The target was the sulfur relay protein TusB/DsrH from Coprothermobacter, or possibly one domain of it.

Target sequence: MSLIMVKFSPNGKMLNSLLFDAAMDGDDLLLIQDGVLYAVAKPELVDELKERGVNVYACKDDLIARGYDPSTVNANVVDYEGIVDLIEKNPKIIS

Starting sequence of the 63-residue minibinder: SDAEYDQATAILAEVEAGNLSLDELKEKLSEMKQLLKNSKDSLLRRIFREMVKYINSEIAKAQ

The target site combined helical residues (Met14, Leu15, Leu18, Leu19, Ala22) with strand residues (Ser2, Ile4, Ile94), and carried charges at Asp21, Asp27 and Lys92. The binder faced it mainly through helices 1 and 3. All structures and binding effects described here were computed, and none is an experimental finding. Each step modified the best design so far, termed the parent sequence.

## Step 1

Glu16→Met/Glu50→Arg replaced two binder glutamates. Glu16, in helix 1, had hydrogen-bonded to the backbone of target Met14, while Glu50, in helix 3, had rested on target Leu18, Asp21 and Ala22. The pair greatly impaired predicted binding. No reliable pose emerged, so any benefit of a positive charge near Asp21 could not be assessed.

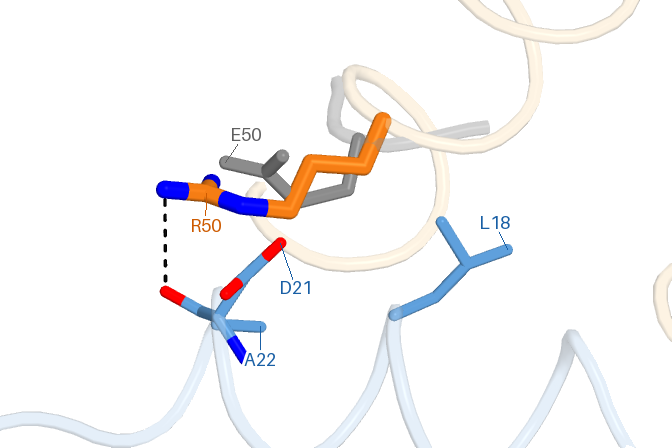
Glu50→Arg beside target Leu18, Asp21 and Ala22, with the old side chain gray, the new one orange and target residues blue. Only one of the repeated predictions is pictured each time, with dashes for its possible hydrogen bonds; the text counts only contacts that most of the models share.

## Step 2

Glu50→Asp/Tyr54→Trp shortened the acid near target Asp21 and enlarged a helix 3 ring that lay against target Met14. The variant was predicted to bind less strongly than the parent sequence. Trp54 still met Met14, but Asp50 only grazed the target, and binder Arg46 lost its salt bridge to target Asp27. The shorter acid may have sacrificed packing while keeping an unfavorable charge.

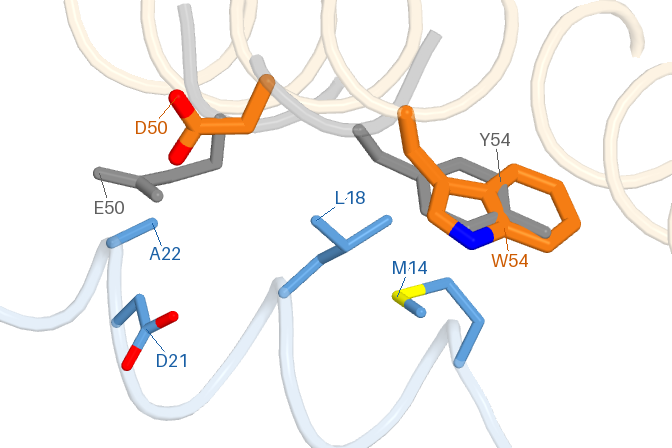
Glu50→Asp/Tyr54→Trp with target Met14, Leu18, Asp21 and Ala22.

## Step 3

Arg46→Glu/Tyr54→Asp put two acids in helix 3. Tyr54 had touched target Met14, while Arg46 had paired with target Asp27, leaned on Met24 and hydrogen-bonded to the Ala22 backbone. The modelled hold was far looser than that of the parent sequence. The binder could not be placed confidently, though repulsion from Asp27 was a plausible contributor.

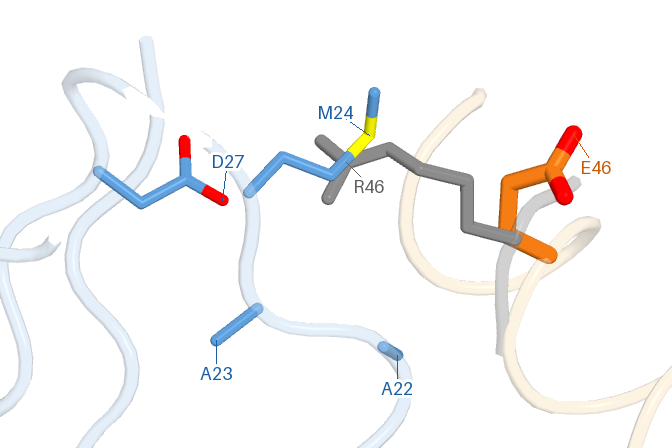
Arg46→Glu with target Ala22, Met24 and Asp27.

## Step 4

Leu12→Phe/Glu16→Lys/Leu43→Ala altered both contacting helices. Leu12 had touched target Met14, Leu15 and Leu18, Glu16 had engaged Met14, and Leu43 had covered Ser2, Ile4 and Ile94. The prediction was a much poorer binder. Without a dependable pose, crowding by phenylalanine and a cavity left by alanine remained conjectures.

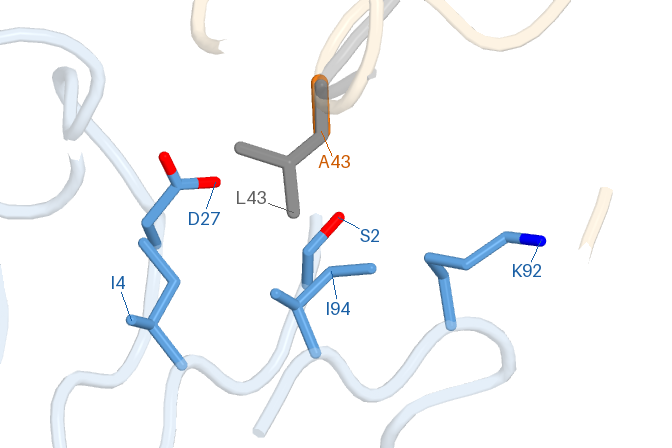
Leu43→Ala, overlaid on the earlier pose, with target Ser2, Ile4 and Ile94.

## Step 5

Leu44→Tyr/Arg46→Lys changed helix 3 residues that contacted target Ile94 and Asp27, respectively. With these substitutions, the target was expected to be held far more weakly. No trustworthy pose was found. Lysine retained the charge but may have lacked arginine's hydrogen-bonding reach, although the tyrosine could equally have been responsible.

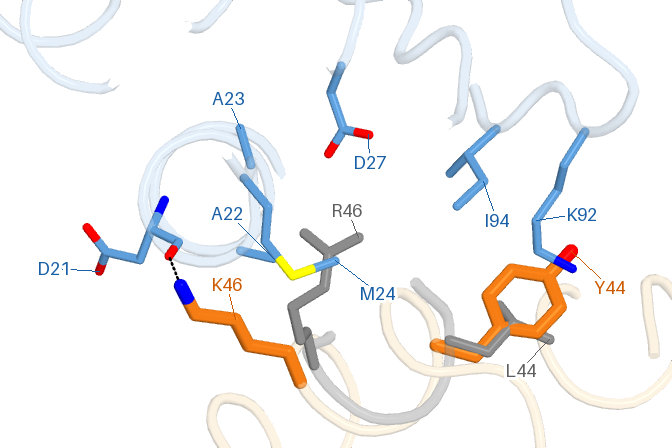
Leu44→Tyr/Arg46→Lys with target Ala22, Asp27, Lys92 and Ile94.

## Step 6

Leu43→Met/Leu44→Asp replaced adjacent leucines that both touched target Ile94. The model suggested enhanced recognition, and the variant became the parent sequence. Met43 kept target Ser2, Ile4 and Ile94 and also reached Ala22, while Asp44 joined binder loop residue Asp41 in a salt bridge to target Lys92. Flexible packing, charge pairing or both may have helped.

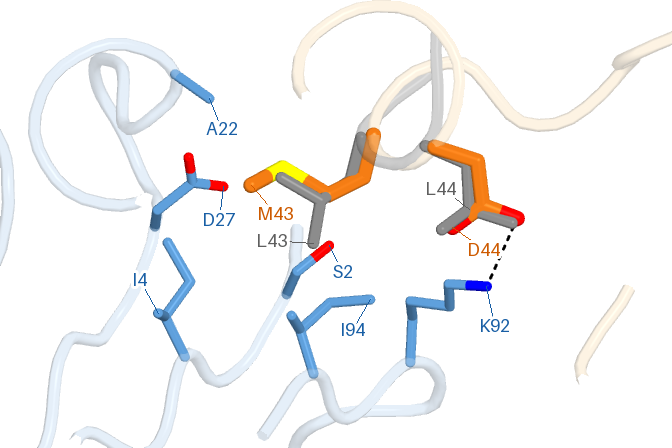
Leu43→Met/Leu44→Asp with target Ser2, Ile4, Ala22, Lys92 and Ile94.

## Step 7

Asp44→Gln/Met51→Val neutralized the new partner of target Lys92 and shortened a helix 3 residue resting on target Leu18. The substitutions sharply impaired predicted binding. The pose was uncertain, so loss of the salt bridge and of hydrophobic reach could only be inferred.

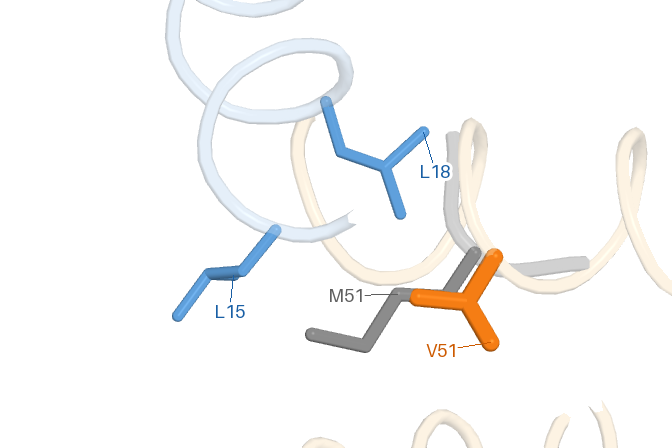
Met51→Val with target Leu15 and Leu18.

## Step 8

Ala8→Gly/Glu50→Leu changed a helix 1 residue without stable target contact and the acid beside target Asp21. The variant was computed to bind more strongly and became the parent sequence. Leu50 lay against target Leu18, Asp21 and Ala22, whereas Gly8 made no lasting contact. Relief of charge repulsion with packing preserved was a likely explanation, although neither substitution was tested alone.

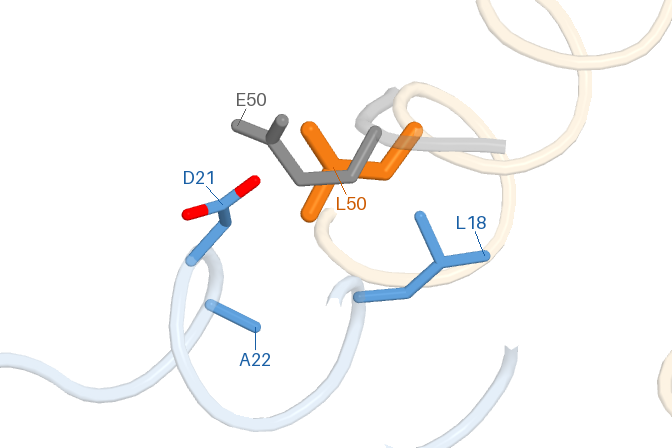
Glu50→Leu with target Leu18, Asp21 and Ala22.

## Step 9

Asp44→Glu/Met51→Asn lengthened the acid paired with target Lys92 and replaced a methionine that now only brushed target Leu15 and Leu18. The predicted hold was much looser. Glu44 scarcely met Lys92, binder Asp41 also lost its salt bridge, and Asn51 only skimmed Leu18. Charge pairing here may have depended on side-chain length, though the polar Asn51 could also have contributed.

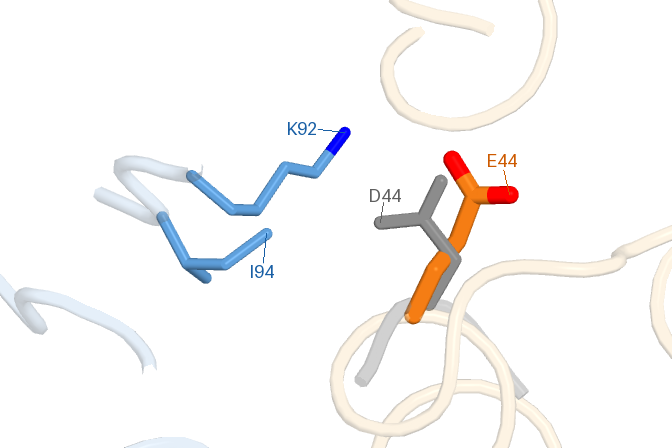
Asp44→Glu with target Lys92 and Ile94.

## Step 10

Thr9→Val/Asn56→Glu changed a helix 1 residue touching target Leu15 and a helix 3 residue with no persistent contact. The variant was predicted to be about on par with the parent sequence, which was retained. Val9, similar in shape to threonine, still met Leu15, and Glu56 remained unengaged, consistent with little net effect.

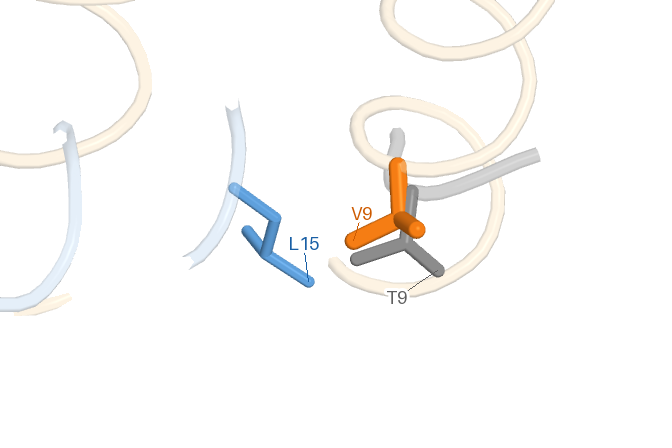
Thr9→Val with target Leu15.

## Step 11

Asp44→Trp/Arg46→Leu/Tyr54→Met replaced binder partners of target Lys92, Asp27 and Met14, respectively. The target was expected to be held much more weakly. No pose was assigned with confidence, but neither tryptophan nor leucine could have sustained the former salt bridges.

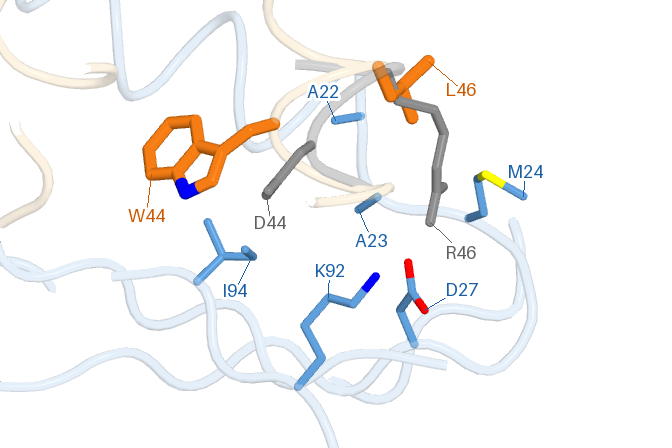
Asp44→Trp/Arg46→Leu with target Met24, Asp27, Lys92 and Ile94.

## Step 12

Tyr5→Asn/Glu16→Asp/Tyr54→His shrank three side chains. Tyr5, in helix 1, had rested on target Ile94 and hydrogen-bonded to the Ser95 backbone, while the others had contacted target Met14. The model suggested severely hindered recognition. It gave no reliable pose, and the smaller residues may simply have fallen short of their partners.

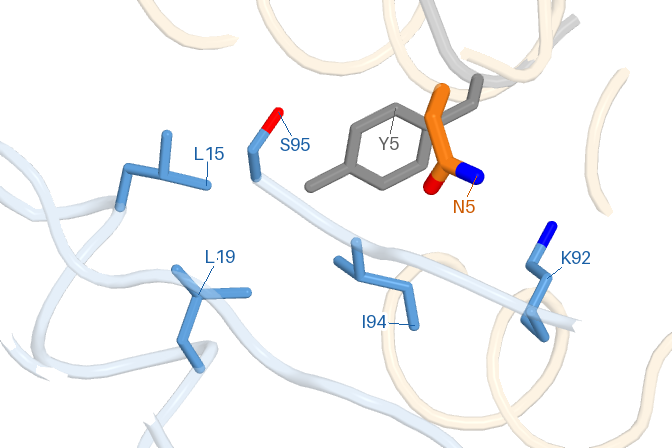
Tyr5→Asn with target Leu15, Ile94 and Ser95.

## Step 13

Arg46→Glu/Leu50→Phe reversed the charge facing target Asp27 and enlarged the residue lying on target Leu18, Asp21 and Ala22. The pair greatly impaired computed binding. The binder adopted a different pose, with Glu46 paired to target Lys7 and Phe50 against target Met5, Ile32, Tyr80 and Ile83. These contacts probably reflected a poor fit at the original site.

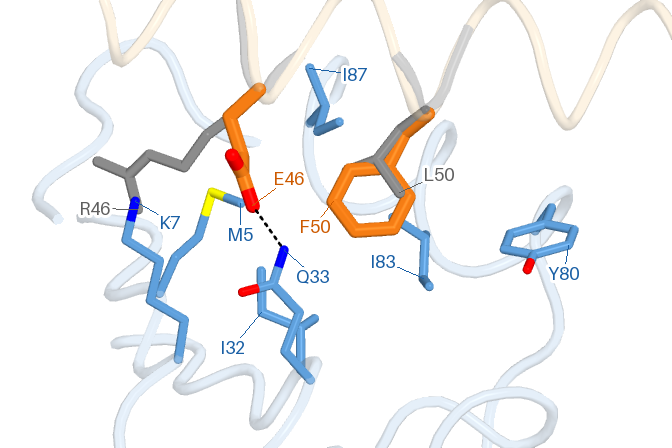
Arg46→Glu/Leu50→Phe with target Met5, Lys7, Ile32, Tyr80 and Ile83, the old binder overlaid on the new pose.

## Step 14

Tyr5→Gln/Leu-derived position 43, specifically Met43→Trp, altered two residues contacting target Ile94. The variant was predicted to bind far less strongly than the parent sequence. Trp43 packed broadly and hydrogen-bonded to target Asp27, but Gln5 made only glancing contacts, and binder Ile47 and Leu50 lost their packing on target Ile94 and Leu18, respectively. The bulky indole may have displaced its neighbors, compounding the loss of tyrosine.

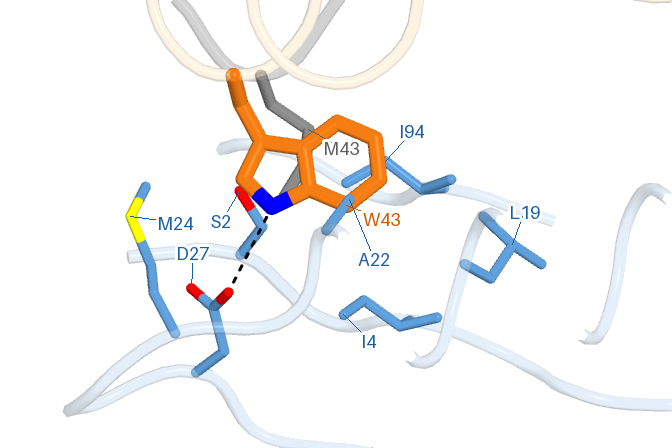
Met43→Trp with target Ile4, Leu19, Ala22, Met24, Asp27 and Ile94.

## Step 15

Leu50→Ser/Tyr54→Met replaced the leucine covering target Leu18, Asp21 and Ala22 and the tyrosine on target Met14. The modelled hold was far looser. Ser50 retained only Leu18, while Met54 touched Met14 and Leu18. A small polar residue at position 50 probably left hydrophobic surface uncovered, although its effect was not isolated.

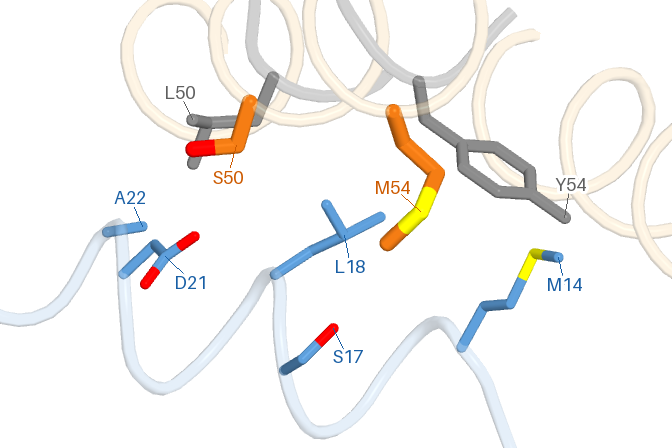
Leu50→Ser/Tyr54→Met with target Met14, Leu18, Asp21 and Ala22.

## Step 16

Thr9→Val/Ala13→Asn/Ile47→Val changed the threonine on target Leu15, an unengaged helix 1 alanine, and a helix 3 isoleucine contacting target Leu19, Ala22 and Ile94. The target was predicted to be held more tightly, and all three substitutions were kept. Val9 retained Leu15, Asn13 brushed target Lys13, and Val47 only grazed the isoleucine's partners. Binder Leu12 and Met51 regained packing on target Met14 and Leu18, respectively. The helices may have settled differently, but the contacts did not single out a cause.

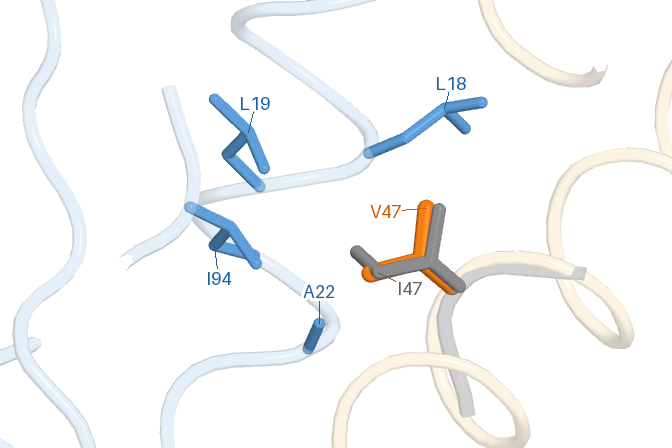
Ile47→Val with target Leu18, Leu19, Ala22 and Ile94.

## Final design and target preferences

The step 16 variant was the best overall, with a confidently modelled interface and far better predicted binding than the start. It carried Ala8→Gly/Thr9→Val/Ala13→Asn/Leu43→Met/Leu44→Asp/Ile47→Val/Glu50→Leu.

Final sequence: SDAEYDQGVAILNEVEAGNLSLDELKEKLSEMKQLLKNSKDSMDRRVFRLMVKYINSEIAKAQ

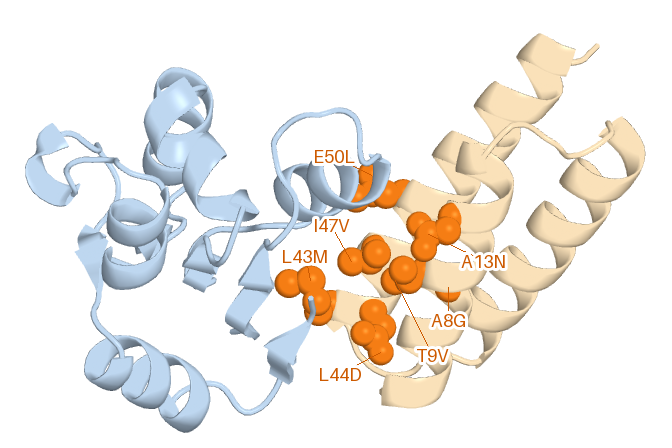
The final complex, with the target pale blue, the binder pale orange and side chains differing from the start as orange spheres.

Because substitutions always came in groups, preferences at single positions remained inferences. The predictions favored medium-sized hydrophobic binder residues, with Met43 on target Ile4 and Ile94, Leu50 and Met51 on Leu18, and Leu12 on Leu15, beside valine or threonine at position 9. Around these, they favored binder Asp41 and Asp44 opposite target Lys92, Arg46 opposite Asp27, Tyr5 at Ile94 and Ser95, and Glu16 and Tyr54 at Met14. They disfavored combinations that replaced Arg46, lengthened or neutralized Asp44, altered Tyr5, Glu16 or Tyr54, made position 43 very small or very bulky, or placed a charged, small polar or aromatic residue at position 50.